# Editing a nanobody against a TraR/DksA family regulator

The starting design was a nanobody set against the helices of a TraR/DksA family transcriptional regulator from Alphaproteobacteria. All structures and outcomes here were computed, and none was checked by experiment.

Target: MTDTQAAKARLTAQLADLEGRLQRIEADLDEPHDPDSSERAVQMEDDDSLEGQAQIIAREIASTSRALDRIAAGDYGFCVQCGEAISEGRLEARPEAALCISCAKKV

Starting nanobody: QLQLVESGGGLVQAGGSMRLSCAASRNISTHPTGWHRQAPGKQRELVAKIFVEDIDYADSVKGRFTISRDNTKNTVYLQMNSLKVEDTAVYYCAASRGLTSPPYWGQGTQVTVSS

A model of the two together, with the target as the first chain:
């Protein structure tokens, strides 16, 4: 009961942080490219790295949002694969975790 | 900044199939993206959405419509099978910068299903 209220607060803060980080990367990706081909090539390599970071952050946003959905549905803290409780230590380290350690190892 | 252009709409007979495309002006793999539709006199409703690996469908289209994304073309698709007259609507592509951000909308493409 109280654990889901604390988890909701942590996940909400985590989501806001991740969205802020993504917005900063998106702003950098919107910067105009220099028409000089050598500078353009460097800028495009930087953009590729930023897009990779954005993809990682988007996956974390999705996982965080799914955990908030599980709280709303009353399913938080239980492995979505096998139904067993996810350990306190795992949720402390990764409040967005959806799988117990056994099921996470199978994937 | 981000621009979305829908295509693929038109007239189709009931029971037929149609694929809509939504071309984005840049990479949208990090954007919640989806399709909405608005029939005459009705409110715009969600049809399908995709974010990362998460896909959701309206109950009225489950099993008939499939959303997909091709990141190499910055394009999101809506495959519509077993079309019904009630699927007649203007279909809009939408994408947002994040789950809490307001979406950008395309211009819409008309889908008309005749009996």
């Amino acid at each position: 009961m109280t654990d889901t209220q604390a988890a909701k607060a942590r996940l909400t803060a985590q989501l806001a942080d991740l969205e802020g980080r993504l917005q900063r990367i998106e702003a950098d990706l919107d910067e105009p490219h220099d028409p000089d081909s050598s500078e353009r090539a460097v800028q495009m390599e930087d953009d590729d790295s930023l897009e990779g970071q954005a993809q990682i952050i988007a996956r974390e946003i999705a996982s965080t949002s799914r955990a908030l959905d599980r709280i709303a549905a009353g399913d938080y803290g239980f492995c979505v694969q096998c139904g067993e409780a996810i350990s306190e230590g795992r949720l402390e380290a990764r409040p967005e975790a959806a799988l117990c350690i056994s099921c996470a190892k199978k994937v | 900044q981000l621009q979305l252009v829908e295509s693929g709409g038109g007239l189709v007979q009931a029971g037929g199939s149609m694929r809509l495309s939504c071309a984005a002006s840049r990479n949208i793999s990090t954007h919640p993206t989806g399709w909405h539709r608005q029939a005459p006199g009705k409110q715009r409703e969600l049809v399908a959405k995709i974010f990362v690996e998460d896909i959701d469908y309206a109950d009225s289209v489950k099993g008939r419509f499939t959303i997909s994304r091709d990141n190499t073309k910055n394009t999101v698709y809506l495959q519509m099978n077993s079309l019904k007259v009630e699927d007649t609507a203007v279909y809009y592509c939408a994408a947002s910068r994040g789950l809490t951000s307001p979406p950008y909308w395309g211009q819409g493409t008309q889908v008309t299903v005749s009996s």

Numbering is sequential along each chain and follows no antibody scheme. In CDR2, Phe51 and Val52 covered a hydrophobic target patch formed by Ala58, Ile61 and Ala62, while Asp54 paired with target Arg66. In CDR1, Arg26, Thr30 and His31 gathered around target Glu26. In CDR3, Arg97 paired with target Asp30, and Leu99 and Thr100 hydrogen-bonded to target Glu19.

Each variant was made from, and compared with, the best design so far, called the incumbent.

## Phe51 to Lys, Val52 to Asp

Both residues lay on target Ala58 and Ala62, with Phe51 also on Ile61. Replacing them with Lys and Asp was expected to reduce affinity. No reliable pose emerged, probably because burying charges against hydrocarbon strips away their water without compensation.

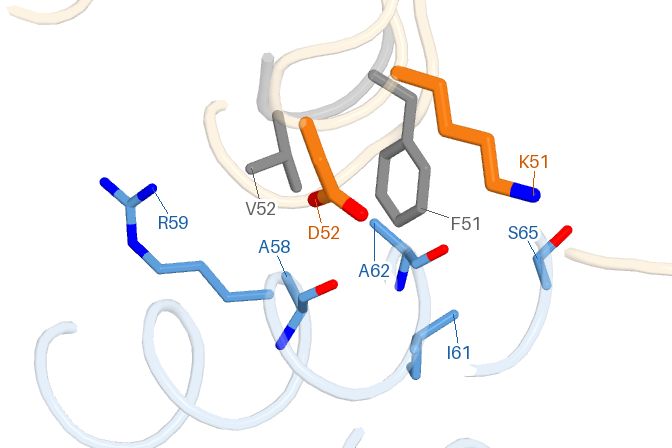
Phe51 to Lys and Val52 to Asp overlaid on the earlier pose, with old side chains gray, new ones orange, and target residues, including Ala58, Ile61 and Ala62, blue. Only one of the repeated predictions is pictured each time, with dashes for its possible hydrogen bonds; some don't hold up in repeat predictions, and the text doesn't count them.

## Thr30 to Tyr, Glu53 to Asp

Thr30 hydrogen-bonded to target Glu26 and touched Ala54, Gln55 and Ala58, while Glu53 had no lasting partner. With Tyr and Asp, computed binding stayed about level and the incumbent remained. The pose was too uncertain to interpret.

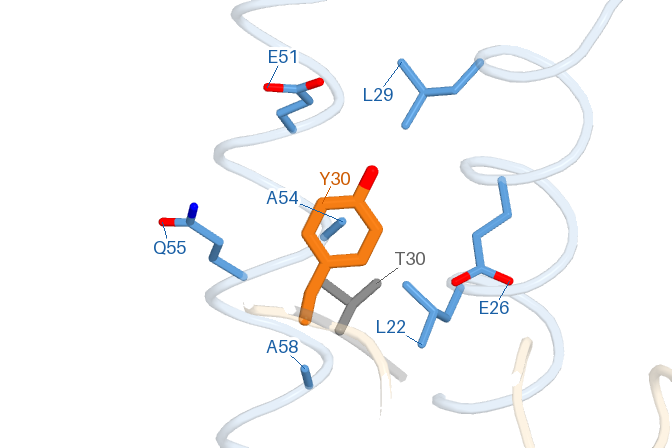
Thr30 to Tyr near target Glu26, Ala54, Gln55 and Ala58.

## Glu53 to Asp

Shortening the unpartnered Glu53 to Asp alone was predicted to be neutral and was not kept. Asp53 paired with target Arg59, but an exposed salt bridge may barely repay its desolvation cost.

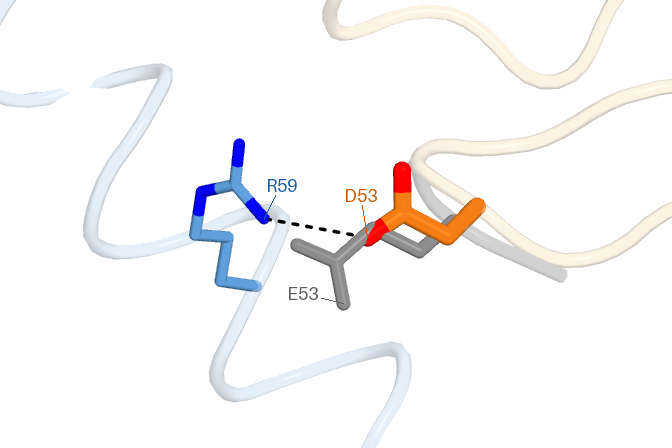
Glu53 to Asp beside target Arg59.

## Val52 to Met

Val52, resting on target Ala58 and Ala62, became Met. This variant was predicted to bind far more tightly and became the incumbent. Met52 kept both contacts and reached target Arg59, while Ser29 and the Thr100 backbone gained hydrogen bonds to target Gln55 and Glu19, respectively. Long, flexible methionine probably fitted the helix surface better than short, branched valine.

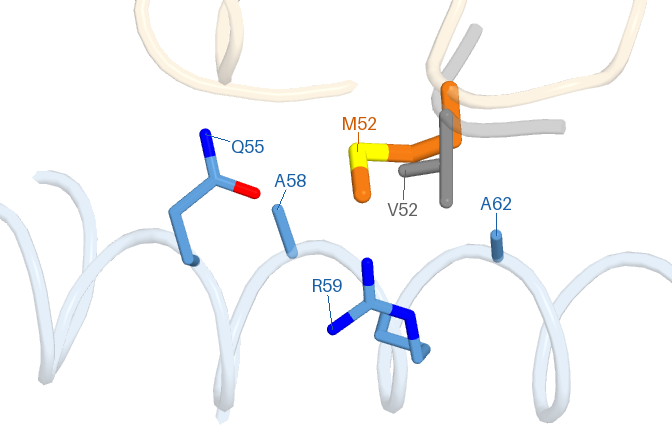
Val52 to Met with target Gln55, Ala58, Arg59 and Ala62.

## His31 to Lys

His31, which leaned on target Glu26, became Lys. Computed binding went down sharply. No dependable pose was available to explain why a positive charge near an acid fared so poorly.

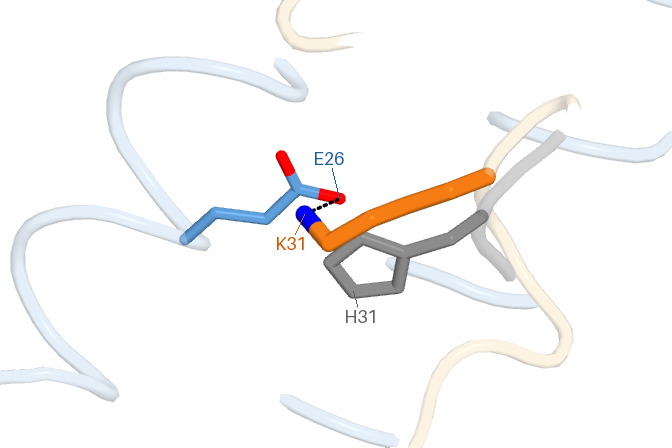
His31 to Lys beside target Glu26.

## Gly98 to His

Gly98 in CDR3 only grazed target Glu19 and Leu22. With His there, the nanobody was expected to be a much weaker binder. Its placement was uncertain, but the loop may need glycine's small size or backbone freedom.

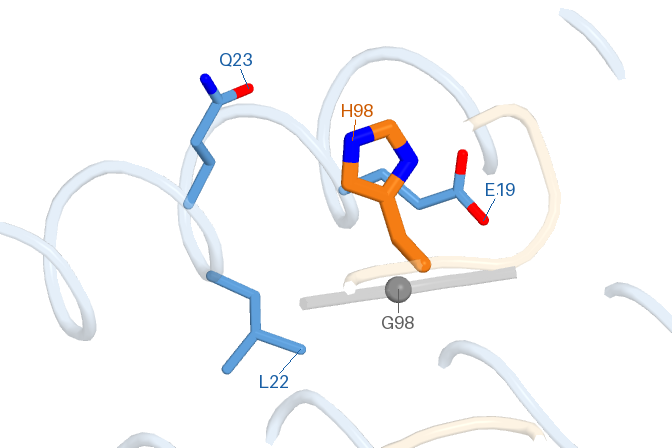
Gly98 to His near target Glu19, Leu22 and Gln23.

## Arg26 to Lys, His31 to Lys

Arg26 formed salt bridges with target Glu26 and Asp30, and His31 touched the same glutamate. Making both Lys was predicted to be deleterious. Lys26 held target Asp30 and Lys31 paired with target Glu26, but Arg97 lost its own bridge to Asp30. The new pairing apparently did not cover the losses.

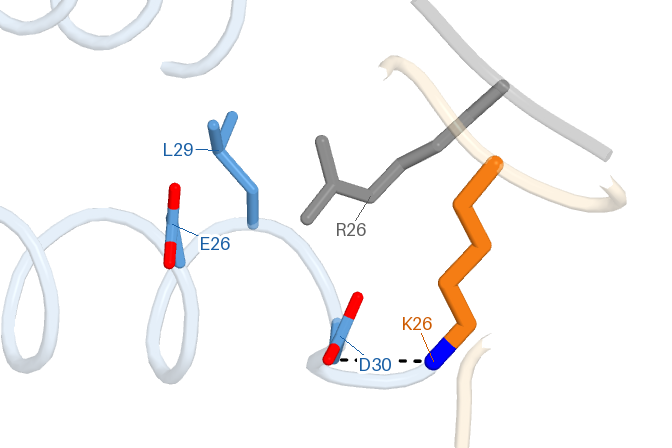
Arg26 to Lys near target Glu26, Leu29 and Asp30.

## His31 to Lys, Ser101 to Ala

His31, against target Glu26, became Lys, while Ser101, brushing target Glu19, became Ala. The pair was expected to reduce affinity greatly. No clear pose formed, as with Lys31 alone, so that edit could account for the result.

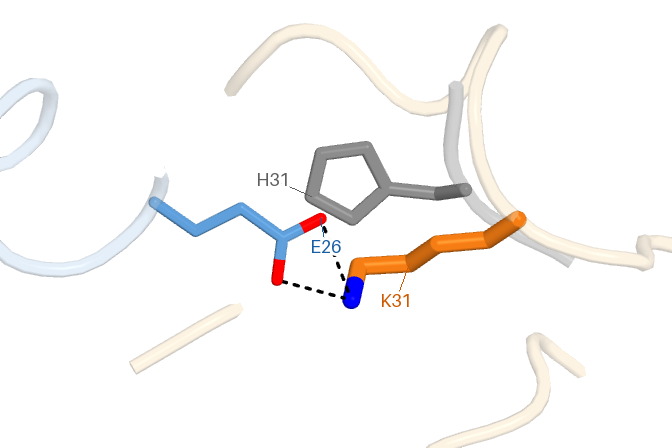
His31 to Lys with target Glu26.

## Thr30 to Phe, Met52 to Val

Thr30, hydrogen-bonded to target Glu26, became Phe, and Met52, on target Ala58, Arg59 and Ala62, reverted to Val. The variant was predicted to bind more weakly. Phe30 met target Leu22, Leu29 and Ala54 but lacked the hydrogen bond. The reversion probably contributed, although Val52 touched the same residues as Met, suggesting that closeness of fit mattered more than simply reaching target Arg59.

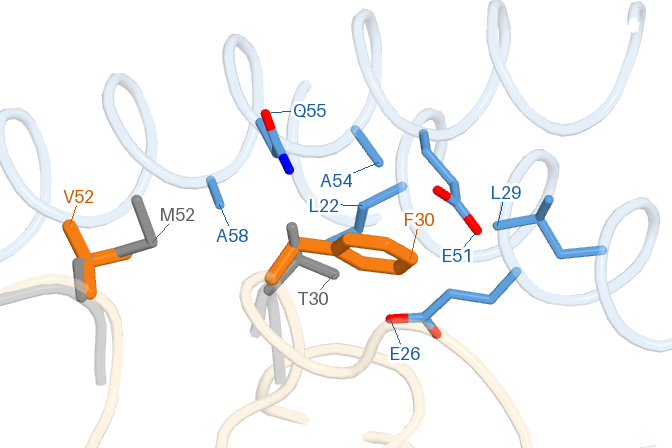
Thr30 to Phe and Met52 to Val near target Leu22, Leu29, Ala54 and Ala58.

## Asn27 to Asp, Gly98 to Ile

Asn27 lightly touched target Glu51, as Gly98 did target Glu19 and Leu22. With Asp and Ile in their places, computed binding fell steeply. The pose was unresolved, leaving charge repulsion and loop strain both plausible.

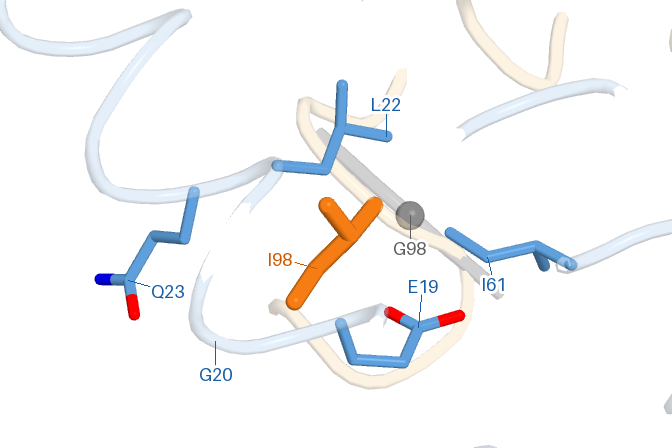
Gly98 to Ile overlaid on the earlier pose near target Glu19, Leu22, Gln23 and Ile61.

## Gly98 to Phe

Gly98, at the fringe of target Glu19 and Leu22, became Phe. A weaker binder was expected. The ring lay against target Glu19 and Gln23, but Arg26 and His31 lost hold of target Glu26. Accommodating bulk in CDR3 seemingly disturbed CDR1.

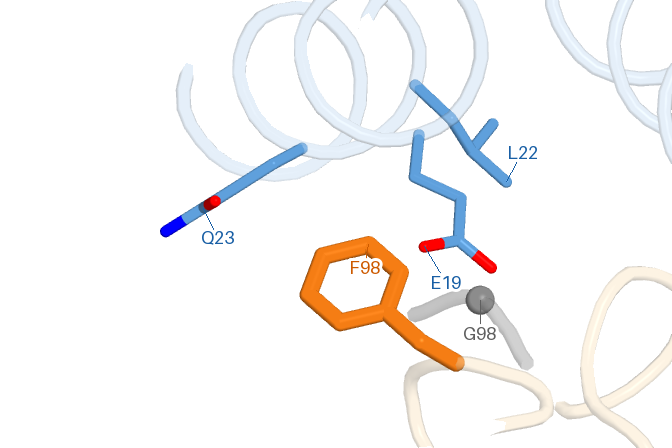
Gly98 to Phe near target Glu19, Leu22 and Gln23.

## Phe51 to Gly, Arg97 to Ile

Phe51 covered the hydrophobic patch, and Arg97 ran along target Gln23, Glu26 and Ala27 to pair with Asp30. Substituting Gly and Ile was predicted to be strongly deleterious. No trustworthy pose remained, and losing either the ring or the charge could have been responsible.

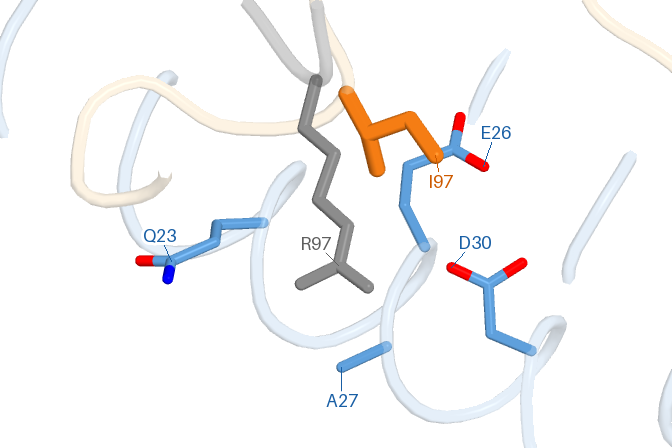
Arg97 to Ile overlaid on the earlier pose near target Gln23, Glu26, Ala27 and Asp30.

## Arg26 to Lys, Pro32 to Leu

Arg26, paired with target Glu26 and Asp30, became Lys, and Pro32, without a steady target partner, became Leu. The edits were expected to enhance affinity, and both entered the incumbent. Lys26 kept only target Asp30, and Leu32 found no partner. Thr30 and His31 released target Glu26, while Asn27 met target Glu51 and Arg97 gained target Leu22 and a salt bridge to Glu51. Replacing proline may have let CDR1 resettle, though neither edit was tested alone.

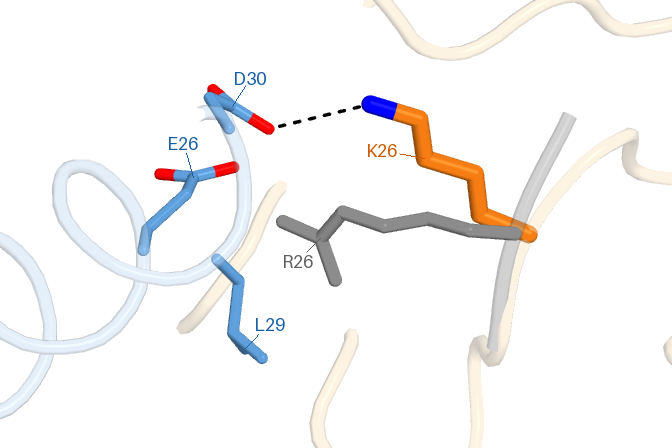
Arg26 to Lys with target Glu26, Leu29 and Asp30.

## Phe51 to Tyr, Met52 to Val

Phe51 and Met52, sharing the hydrophobic patch, became Tyr and Val. Computed binding went down. Tyr51 kept the ring's contacts, but Val52 missed target Ala62, and Asn27 and Arg97 lost target Glu51. Removing methionine could explain this, so tyrosine's own effect remained unknown.

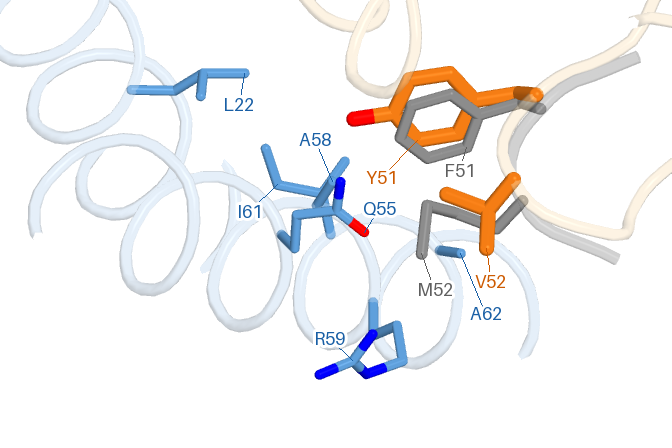
Phe51 to Tyr and Met52 to Val near target Ala58, Arg59, Ile61 and Ala62.

## Met52 to Asp, Arg97 to Tyr

Met52 rested on target Ala58, Arg59 and Ala62, while Arg97 touched target Leu22 and Glu26 and paired with Glu51. With Asp and Tyr, the nanobody was predicted to bind far more weakly. It had no reliable pose, perhaps because one edit put charge on a hydrophobic surface and the other removed a salt bridge.

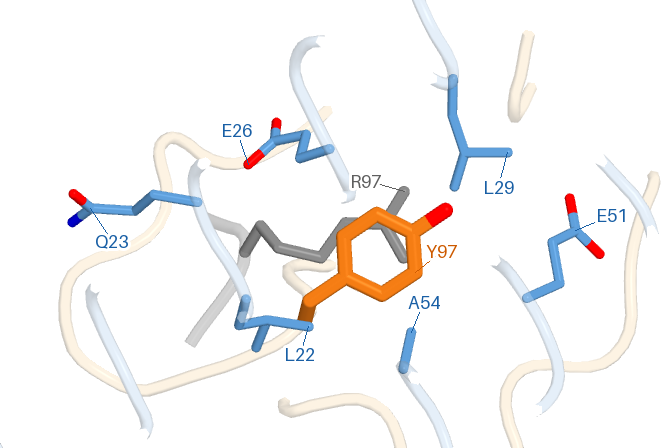
Arg97 to Tyr near target Leu22, Glu26 and Glu51.

## Asn27 to Gln, Glu53 to Arg

Asn27, against target Glu51, became Gln, and Glu53, by now paired with target Arg66, became Arg. Expected affinity hardly moved, and the incumbent stayed. Gln27 added a hydrogen bond to target Glu51 while Arg53 lost the salt bridge, so the effects may have cancelled or both been small.

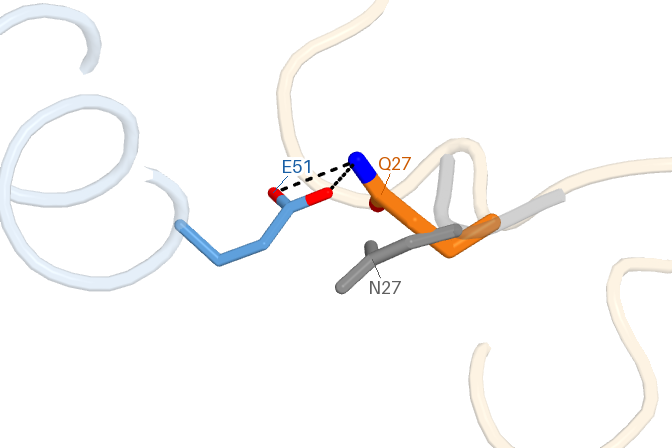
Asn27 to Gln beside target Glu51.

## Glu53 to Pro, Gly98 to Thr

Pro replaced Glu53, the partner of target Arg66, and Thr replaced Gly98, which skimmed target Glu19 and Leu22. The variant was expected to be a much weaker binder. Its pose was uncertain, but both edits restrict the backbone and may have distorted their loops.

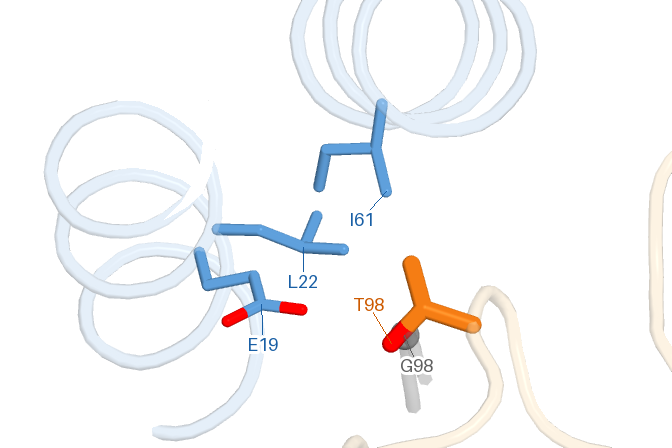
Gly98 to Thr near target Glu19, Leu22 and Ile61.

## Asn27 to Asp

Asn27, touching target Glu51, became the similarly shaped Asp. This was predicted to be deleterious. Asp27 only brushed target Gln55, and Lys26, Ser29 and Thr30 lost contacts with target Asp30, Gln55 and Ala54, respectively. Repulsion from target Glu51 probably displaced CDR1.

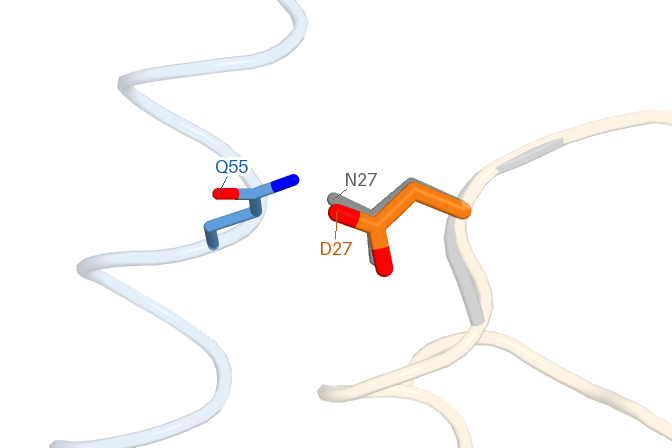
Asn27 to Asp near target Gln55, with the old binder overlaid on the new pose.

## Thr33 to Val, Ser101 to Ala

Thr33, with no consistent target contact, became Val, and Ser101, now hydrogen-bonded to target Gln23, became Ala. Computed binding went up, and both edits were kept. Val33 had no partner either and Ala101 merely grazed target Gln23, so the contacts did not explain the gain.

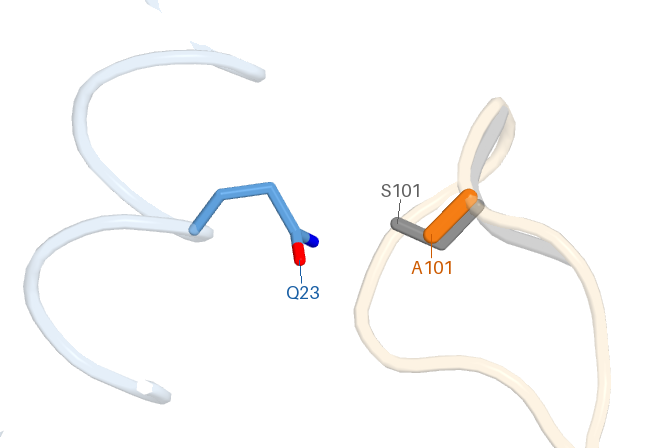
Ser101 to Ala beside target Gln23.

## The final design

The best design combined Arg26 to Lys, Pro32 to Leu, Thr33 to Val, Val52 to Met and Ser101 to Ala. It was predicted to bind far more tightly than the start, with a confidently modelled interface.

Final nanobody: QLQLVESGGGLVQAGGSMRLSCAASKNISTHLVGWHRQAPGKQRELVAKIFMEDIDYADSVKGRFTISRDNTKNTVYLQMNSLKVEDTAVYYCAASRGLTAPPYWGQGTQVTVSS

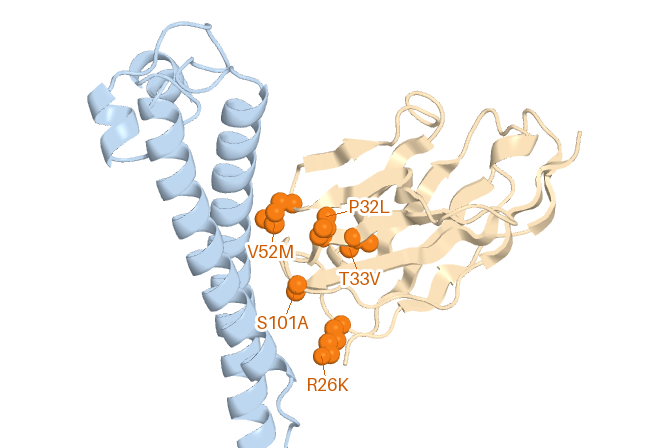
The final complex, with the target pale blue, the binder pale orange and side chains that differ from the start as orange spheres.

## What this target wants from a binder

The predictions favored hydrophobic cover for the target helix around Ala58, Ile61 and Ala62, supplied by Phe51, Leu99 and Met52, the clearest single gain. Around this core they favored complementary charges: Lys26 with target Asp30, Arg97 with target Glu51, and Asp54 with target Arg66. A neutral amide suited binder position 27, while Ser29 and Thr100 offered hydrogen bonds to target Gln55 and Glu19. Nonpolar residues at binder positions 32, 33 and 101 accompanied predicted gains, though only in paired edits.

On the binder, the predictions argued against replacing Gly98, or placing Lys at 31 or Asp at 27. Paired edits also cautioned against charge at 51 or 52 and against losing Phe51 or Arg97. A new contact alone did not ensure better computed binding, especially when other contacts were lost along with it.